A protein surface that mixes leucine-rich helices with acidic side chains and an adjoining loop poses a problem of balance: a binder must cover nonpolar carbon without stripping water from charges it cannot satisfy. Such a site occurs on FliS, a flagellar secretion chaperone from Betaproteobacteria, and the binder here is a 122-residue nanobody.

Target sequence: MNMTAAIKAYSNVAIESKTHSSDPHKLILMLYQGALLSIASAKNQMMRNEIAAKGKSISQAIAIINEGLKASLDMKVGAPLVQNLSDLYDYMCQRLLVANMKNDTAILDEVSTLLIDLRGAWEGIRPIEARPQTNSPQQPAAKMPLVYGRM

Starting nanobody: QVQLVESGGGLVQPGGSLRLSCAASGRTRYINFILYMAWFRQAPGQGLEAVATINLLLGSTYYADSVKGRFTISRDNSKNTLYLQMNSLRAEDTAVYYCAARVLLLGGFDYWGQGTLVTVSS

This is the structural model for those sequences.
């Protein structure tokens, strides 16, 4: 059984056998953690010029993202969301390939940051309180509408 | 770039109902992947209040205590449209309501609609 088949089999077994209501969620979080650890290892190996180890660590991160996270997508979740998430995982894998070819730790950091933010959403972390941003160009007015005074 | 446009505001009597809509448009690729959507409101002389939030990955929701049991946030996954169903409306619900989206890599909500006015009065 190759790595791809093992990852898929592990996901299916977790759904069917033990922690029926929470296993897919726990598996997803474990895959994020594994990918993040592999990227962190690759970054350290890249900085130490350990080329063979770095290539192995990047290949492991790609396998976890492509065969674990992407393969675990439930096609019955709303179609635009599933497609967008699948495309995001493909983007991450392409960025990891570029990082490997160019020995670019900034690209490893880019992918790590995306995974950390996604993991937070899967963990159910509540969004941070709203903050007006300078790049919110669609604010209807700089001033509050005076219509409140007519209530 | 993600653009948000609210609609459905208006004048309604106390105890009535109103449904707000927010159409999301533009590209939601990789760095503009939307993680959360929310409704905020701003009443006269008040700051922004988070009314309801939805986690798009889990589907879990959060409501301000002032609206729990009366307001329901939901999303039409096929149309990138966010809704706020407002029931049992009260005068203190009078505010400008804003749709907001939080995308990847940001600590807060970066995309905001123009706002839609809800007035609850006799």
């Amino acid at each position: 059984m190759n790595m791809t088949a093992a990852i898929k089999a592990y996901s299916n077994v977790a759904i069917e056998s033990k922690t029926h209501s929470s296993d897919p969620h726990k598996l997803i979080l474990m895959l994020y953690q594994g990918a993040l650890l592999s990227i962190a290892s690759a970054k350290n190996q890249m900085m130490r010029n350990e080329i063979a180890a770095k290539g192995k660590s990047i290949s492991q991160a790609i396998a976890i993202i492509n065969e674990g996270l992407k393969a675990s997508l439930d096609m019955k979740v709303g179609a635009p969301l599933v497609q967008n998430l699948s495309d995001l995982y493909d983007y991450m894998c392409q960025r990891l390939l570029v990082a490997n070819m160019k020995n670019d730790t900034a690209i490893l950091d880019e992918v790590s940051t995306l995974l950390i933010d996604l993991r937070g959403a899967w963990e159910g972390i509540r969004p941070i309180e709203a903050r007006p941003q300078t790049n919110s160009p669609q604010q209807p007015a700089a001033k509050m509408p005076l219509v409140y005074g007519r209530m | 770039q993600v653009q948000l446009v609210e609609s459905g505001g208006g004048l309604v009597q106390p105890g009535g109902s109103l449904r707000l809509s927010c159409a999301a448009s533009g590209r939601t690729r990789y760095i503009n992947f939307i993680l959360y959507m929310a409704w905020f409101r701003q009443a006269p002389g008040q700051g922004l209040e988070a009314v309801a939030t939805i986690n798009l990955l889990l589907g879990s929701t959060y409501y301000a205590d002032s609206v729990k049991g009366r307001f329901t946030i939901s999303r039409d996954n096929s149309k990138n449209t966010l809704y706020l169903q407002m029931n049992s409306l009260r005068a203190e619900d009078t505010a400008v309501y804003y749709c907001a989206a939080r995308v990847l890599l940001l600590g807060g909500f970066d995309y905001w609609g123009q706002g839609t006015l809800v007035t609850v009065s006799s």

All structures and effects on binding come from computation, and none has been measured. Residues are numbered sequentially along each chain, without an antibody numbering scheme. Each round edits the nanobody's binding loops (CDR1, CDR2 and CDR3) and compares the variant with its parent, the best design so far.

## Round 1: positions 35 and 104

With Leu35→Gly and Leu104→Asp present, the binder's hold on the target is predicted to loosen greatly. In the parent, Leu35 of CDR1 rests against target Asp117, while Leu104 of CDR3 lies among target Leu88, Leu114, Asp117 and Leu118. The variant cannot be placed reliably. Glycine removes a packing side chain, and aspartate would bring a negative charge close to another, so either edit could be responsible.

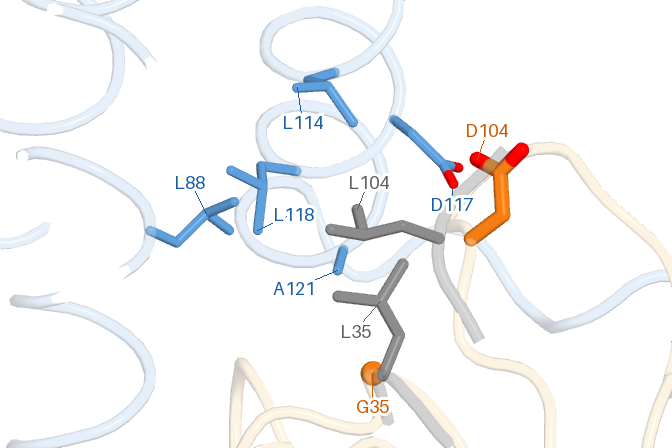
Leu104→Asp and Leu35→Gly are overlaid on the parent's pose near target Leu88, Leu114, Asp117 and Leu118, with old side chains gray, new ones orange and target residues blue. These views use one predicted model apiece and draw its polar contacts as dashes; the description keeps to bonds found in a majority of the models.

## Round 2: positions 30 and 56

Introduced into the binder, Tyr30→Phe and Leu56→Thr give a computed affinity that is essentially conserved. Although the pose shifts, phenylalanine in CDR1 covers target Leu88 and Tyr91 as tyrosine does, which suggests that the hydroxyl adds little. Position 56 of CDR2 only grazes target Leu81 with either side chain. The parent is retained.

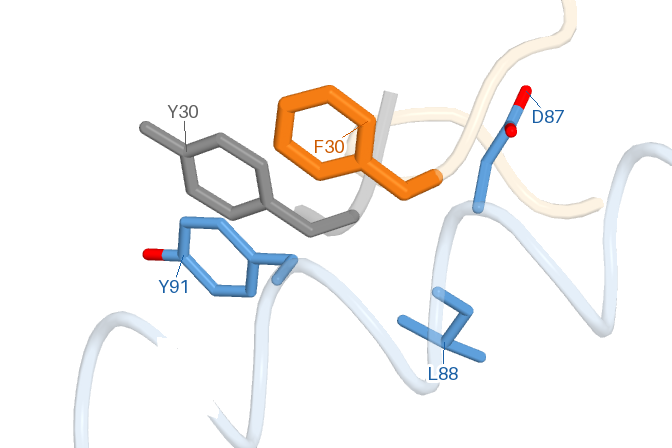
Tyr30→Phe is shown beside target Asp87, Leu88 and Tyr91.

## Round 3: positions 33 and 104

The variant assessed here carries Phe33→His and Leu104→Lys, and its modelled binding is far weaker than the parent's. Phe33 of CDR1 ordinarily spreads across target Leu81, Asn84, Leu85 and Leu88, sharing the last with the binder's Leu104. No dependable complex emerges after the edits. Both add polarity opposite a largely hydrocarbon surface, where burial is probably costly.

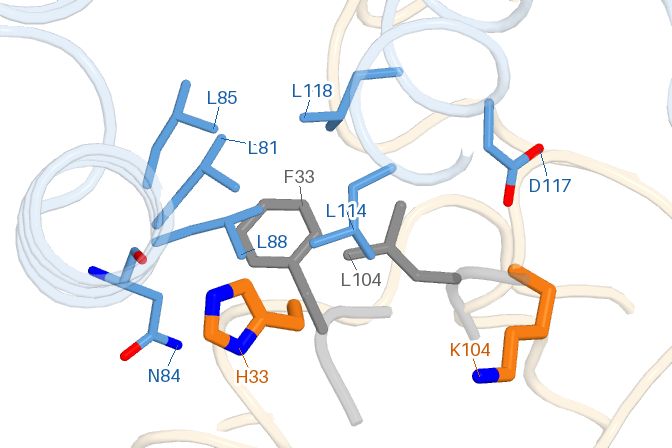
Phe33→His and Leu104→Lys are overlaid on the parent's pose near target Leu81, Leu85, Leu88, Leu114 and Asp117.

## Round 4: positions 28 and 35

Within CDR1, Thr28→Leu and Leu35→Tyr are predicted to disfavor binding strongly. The parent's Thr28 merely brushes target Asn84, whereas Leu35 sits against target Asp117. A bulky phenol ring may not fit at position 35, but the variant has no trustworthy pose in which to check this, and the other edit may contribute.

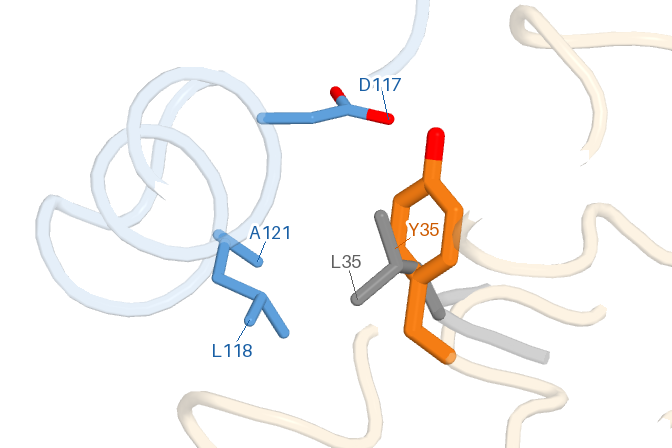
Leu35→Tyr is overlaid on the parent's pose near target Asp117, Leu118 and Ala121.

## Round 5: positions 30 and 104

The model suggests that Tyr30→Val with Leu104→Lys severely hinders recognition of the target, leaving no well-defined complex. Valine replaces the ring that meets target Leu88 and Tyr91, and lysine again brings charge toward target Leu88, Leu114 and Leu118. Lysine could in principle pair with nearby target Asp117, but neither variant containing it shows any sign of benefit.

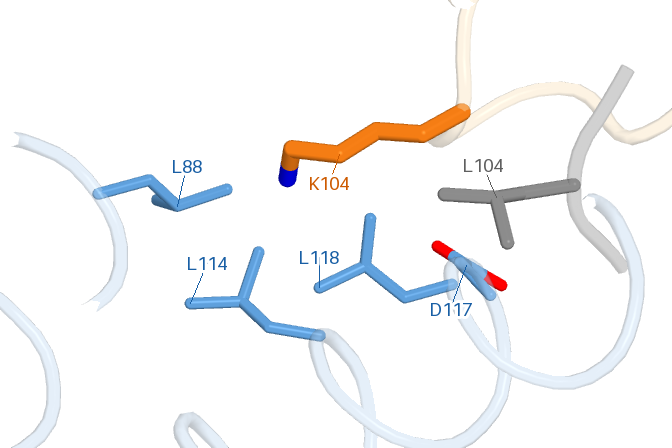
Leu104→Lys is shown with target Leu88, Leu114, Asp117 and Leu118.

## Round 6: positions 36 and 109

For Tyr36→Pro with Phe109→Met, predicted binding is much lower. In the parent, Tyr36 of CDR1 contacts target Ala121 and Pro127 and hydrogen-bonds to the backbone of target Ile125. Phe109 of CDR3 meets the same proline. Aromatic faces pack well against proline, so losing both rings may explain why no reliable pose is found. The new proline could also distort the binder's backbone.

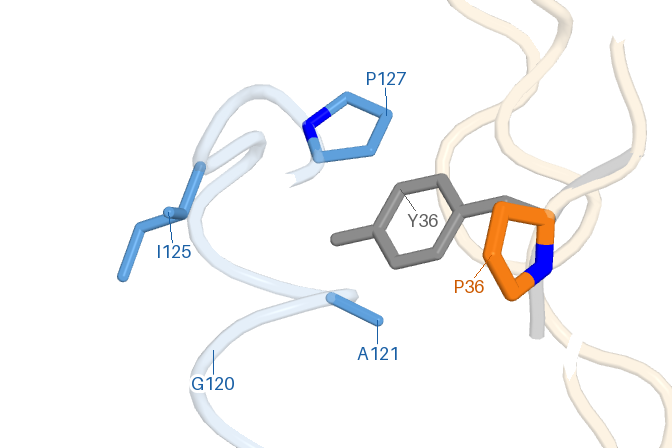
Tyr36→Pro is overlaid on the parent's pose near target Ala121, Ile125 and Pro127.

## Round 7: positions 30 and 36

When Tyr30→Phe and Tyr36→Arg are present, the binder's hold is expected to loosen sharply, and its placement becomes uncertain. Since Phe30 keeps the contacts with target Leu88 and Tyr91 in round 2, suspicion falls on the arginine. A flexible, charged chain is probably a poor substitute for a ring lying against target Ala121 and Pro127.

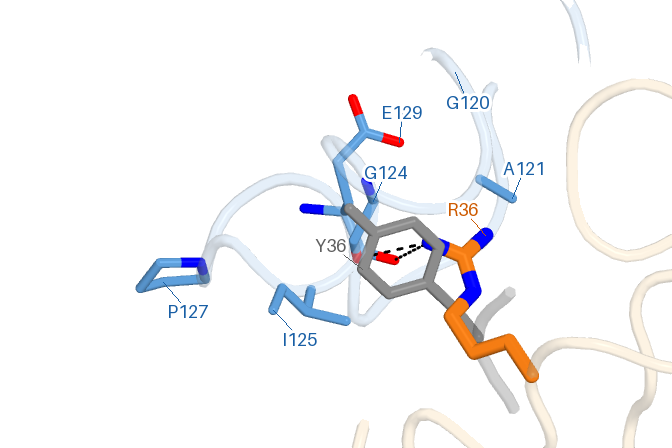
Tyr36→Arg is shown with target Ala121, Ile125, Pro127 and Glu129.

## Round 8: positions 30 and 33

Introduced together, Tyr30→Phe and Phe33→Ile leave the predicted affinity about the same. Phe30 still meets target Leu88 and Tyr91, and Ile33 keeps target Asn84, Leu85 and Leu88 while giving up Leu81. As the pose shifts, the binder's Leu35 leaves target Asp117 and its Thr53 leaves target Pro127. A sizeable aliphatic group thus appears adequate at position 33, but the variant does not displace the parent.

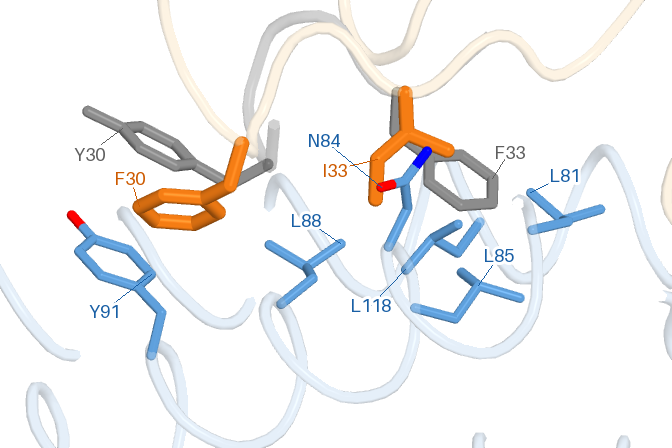
Phe33→Ile and Tyr30→Phe are shown with target Leu81, Asn84, Leu85, Leu88 and Tyr91.

## Round 9: positions 33 and 55

Here the variant combines Phe33→Val with Asn55→Leu, and its computed binding falls far below the parent's. Valine offers less surface to target Leu81, Leu85 and Leu88, and the leucine side chain cannot make the hydrogen bond that joins Asn55 of CDR2 to the backbone of target Ala121. Without a credible pose, lost packing, lost bonding and poor steric fit cannot be told apart.

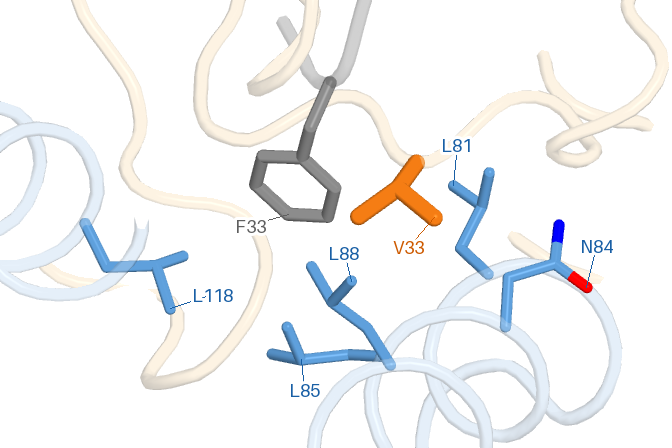
Phe33→Val is shown with target Leu81, Asn84, Leu85 and Leu88.

## Round 10: positions 35 and 103

In the binding loops, Leu35→Arg and Val103→Asn are predicted to weigh heavily against binding. The parent's Leu35 leans on target Asp117, which Val103 of CDR3 only skims. Arginine might seem a natural partner for that acid, yet no convincing complex forms. Its length and charge may be hard to accommodate beside target Leu118 and Ala121, though the asparagine could also matter.

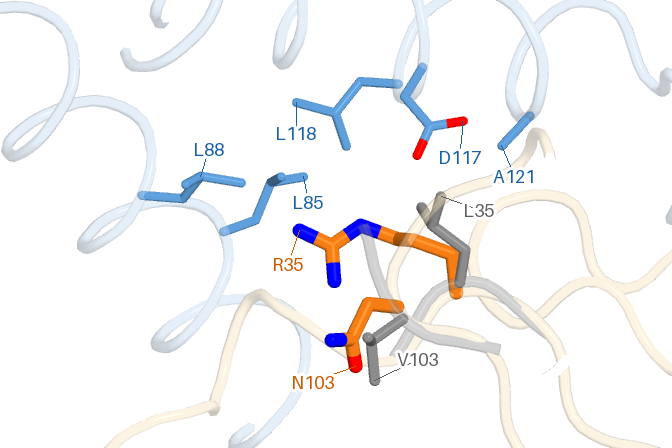
Leu35→Arg and Val103→Asn are overlaid on the parent's pose near target Asp117, Leu118 and Ala121.

## Round 11: positions 36 and 104

Modelling suggests that Tyr36→Met with Leu104→Asn greatly impairs recognition and leaves the binding geometry unresolved. Methionine has neither the ring that meets target Pro127 nor a hydroxyl for the backbone of target Ile125. Asparagine is near leucine in size but presents an amide to target Leu88, Leu114 and Leu118, so even uncharged polarity may be unwelcome there.

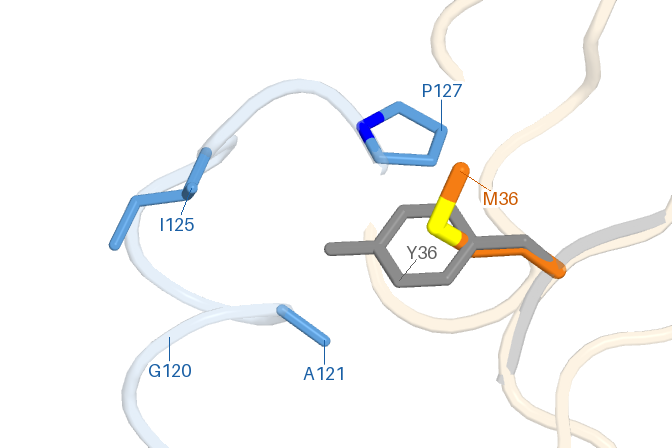
Tyr36→Met is overlaid on the parent's pose near target Ala121, Ile125 and Pro127.

## Round 12: positions 30 and 109

For Tyr30→Ala with Phe109→Ser, computed binding drops steeply. The edits remove rings from two separate patches, one at target Leu88 and Tyr91, the other at target Pro127. The variant has no secure placement, plausibly because such short side chains leave too much nonpolar surface uncovered.

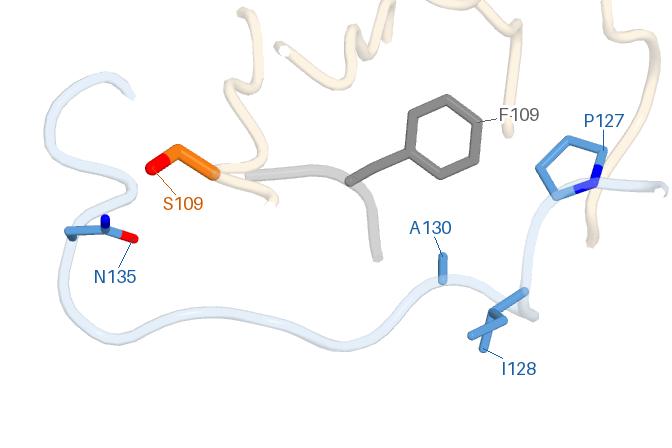
Phe109→Ser is overlaid on the parent's pose near target Pro127, Ile128 and Ala130.

## Round 13: positions 35 and 58

With Leu35→Ile and Leu58→Asn in place, the binder's grip is predicted to weaken drastically. Isoleucine moves a branch next to the backbone opposite target Asp117, and asparagine replaces the CDR2 leucine that lies against target Trp122. Either the altered shape or the added polarity could account for the lack of a reliable pose. The starting design remains the parent.

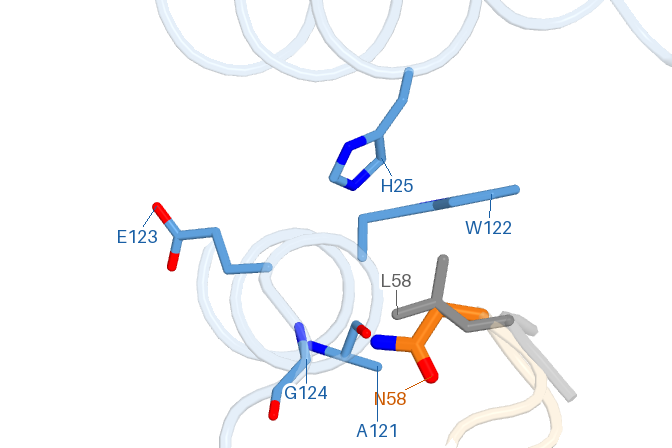
Leu58→Asn is overlaid on the parent's pose near target His25, Ala121 and Trp122.

## Round 14: positions 104 and 110

Introduced into CDR3, Leu104→Val and Asp110→Gly give an improved predicted affinity. In the shifted pose, valine keeps target Leu114 but lacks leucine's contacts with target Leu88, Asp117 and Leu118. The binder's Arg102 also loses its salt bridge to target Asp117, and position 110 has no stable target contact before or after.

These contacts do not explain the gain. Valine preserves nonpolar character and glycine may let the loop settle differently, but neither is tested alone. Both edits are carried forward.

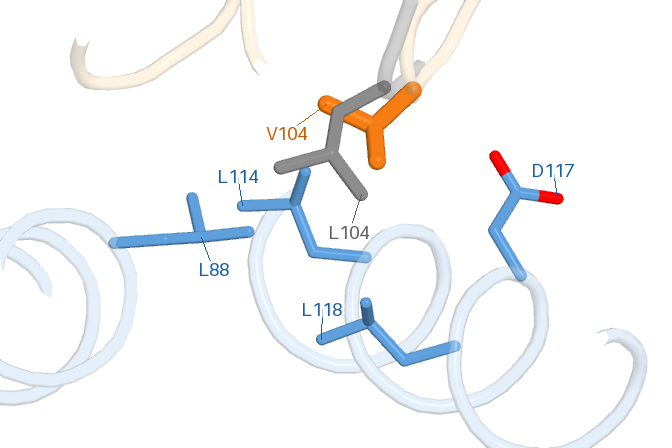
Leu104→Val is shown near target Leu88, Leu114, Asp117 and Leu118, with the old binder overlaid on the new pose.

## Round 15: positions 59 and 60

The variant under assessment has Gly59→Ala and Ser60→Pro, and its modelled binding is weaker than the parent's. These CDR2 positions previously make no lasting contact with FliS. Now both brush target Asn2, Ala59 also grazes target Ala5, and a change in pose brings the binder's Asn55 against target Ala121. Restricting the loop's backbone may cost more than these contacts return. Neither edit is kept.

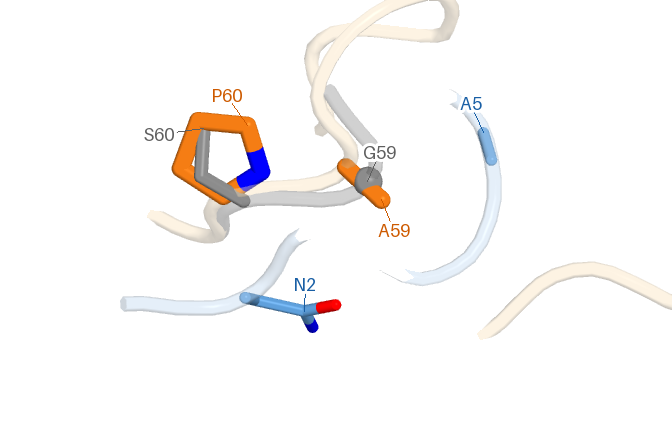
Gly59→Ala and Ser60→Pro are shown near target Asn2 and Ala5, with the old binder overlaid on the new pose.

## Round 16: positions 105 and 106

Within CDR3, Leu105→Asn and Leu106→Ser are predicted to favor binding. Asn105 preserves leucine's packing against target Thr113 and Leu114 and the backbone hydrogen bond to target Asp117. Ser106 lightly touches that aspartate, whereas Leu106 has no consistent partner. Polar groups may suit this more polar stretch of the site.

The pose also moves. The binder's Arg102 regains its salt bridge to target Asp117 and meets target Pro127, while its Tyr30 trades target Asp87 for Leu88. Binder Arg29 loses a salt bridge to target Asp87, and binder Ile31 leaves target Tyr91. This variant becomes the parent.

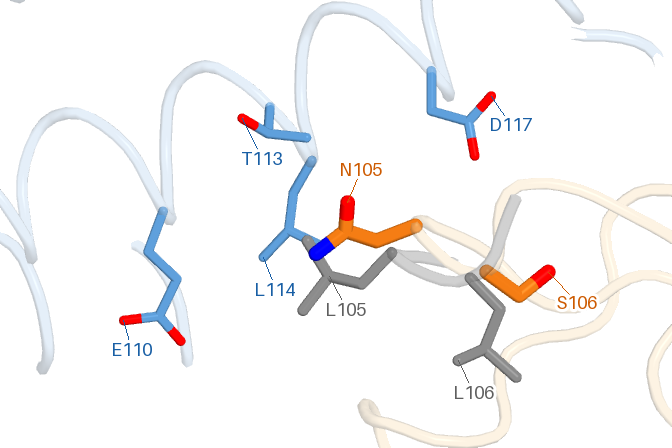
Leu105→Asn and Leu106→Ser are shown with target Glu110, Thr113, Leu114 and Asp117.

## Round 17: positions 58 and 102

The model indicates that Leu58→Lys with Arg102→Leu badly hinders recognition, and no dependable pose remains. Lysine puts a charge where leucine meets target Trp122. The other edit removes the CDR3 arginine that pairs with target Asp117 and rests on target Pro127. Either could be costly, and the parent stands.

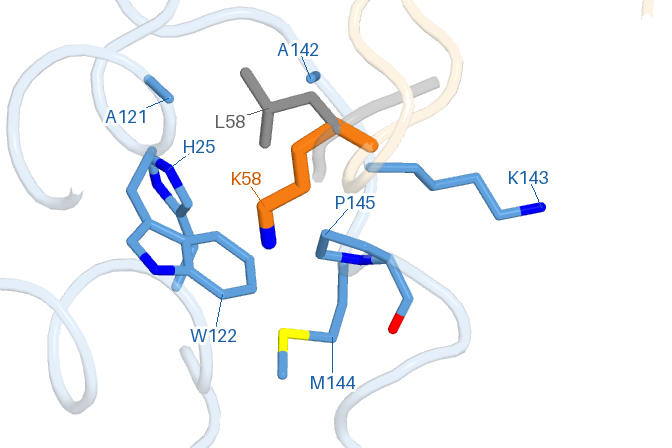
Leu58→Lys is overlaid on the parent's pose near target His25, Ala121 and Trp122.

## Round 18: positions 30 and 55

For Tyr30→Pro with Asn55→Val, predicted binding is higher. Proline keeps target Tyr91 and exchanges target Leu88 for Asp87. Valine packs against target Ala121 where asparagine makes a hydrogen bond to the backbone. In the adjusted pose, binder Ile31 returns to target Tyr91 and binder Leu35 reaches target Leu118, while binder Leu57 leaves target Ala121 and binder Arg102 loses its bridge to target Asp117.

Proline may steady CDR1, and compact valine may suit the small alanine, but their contributions cannot be separated. Both edits are kept.

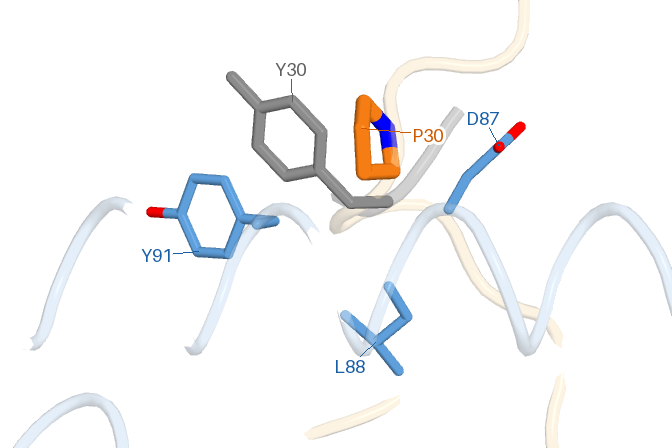
Tyr30→Pro is shown near target Asp87, Leu88 and Tyr91, with the old binder overlaid on the new pose.

## What the predictions favor

The highest-ranked design combines Tyr30→Pro, Asn55→Val, Leu104→Val, Leu105→Asn, Leu106→Ser and Asp110→Gly. Its interface is modelled with confidence, and its predicted binding is far better than that of the starting nanobody.

Final sequence: QVQLVESGGGLVQPGGSLRLSCAASGRTRPINFILYMAWFRQAPGQGLEAVATIVLLLGSTYYADSVKGRFTISRDNSKNTLYLQMNSLRAEDTAVYYCAARVVNSGGFGYWGQGTLVTVSS

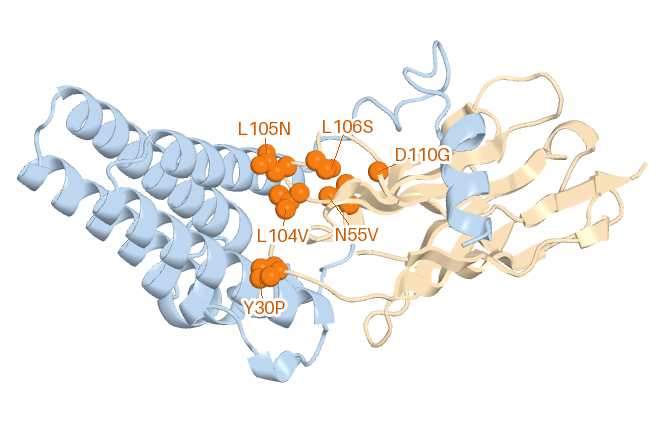
The final complex shows the target in pale blue and the binder in pale orange, with side chains that differ from the start as orange spheres.

On the FliS helices, the predictions favor nonpolar side chains of suitable shape. Binder Phe33 covers target Leu81, Leu85, Leu88 and Leu118, and isoleucine appears tolerable there. Binder Leu35 spans target Asp117, Leu118 and Ala121, while Val104 meets target Leu114 and Asp117. Around this core, binder Pro30 and Ile31 contact target Tyr91, Val55 touches target Ala121, and polar Asn105 hydrogen-bonds to target Thr113.

At the target's loop, the favored arrangement places the binder's aromatic Tyr36 and Phe109 against target Pro127, alongside binder Arg102, whose salt bridge is now to target Glu129. In CDR2, Leu57 and Leu58 supply hydrophobic contacts to target Trp122 and Ile7, respectively.

Because every variant carries paired edits, the cautions are inferences. The predictions argue against charge or polarity at binder positions 33, 58 and 104, against replacing Leu35 or Arg102, against removing the rings at 36 and 109, and against stiffening positions 59 and 60.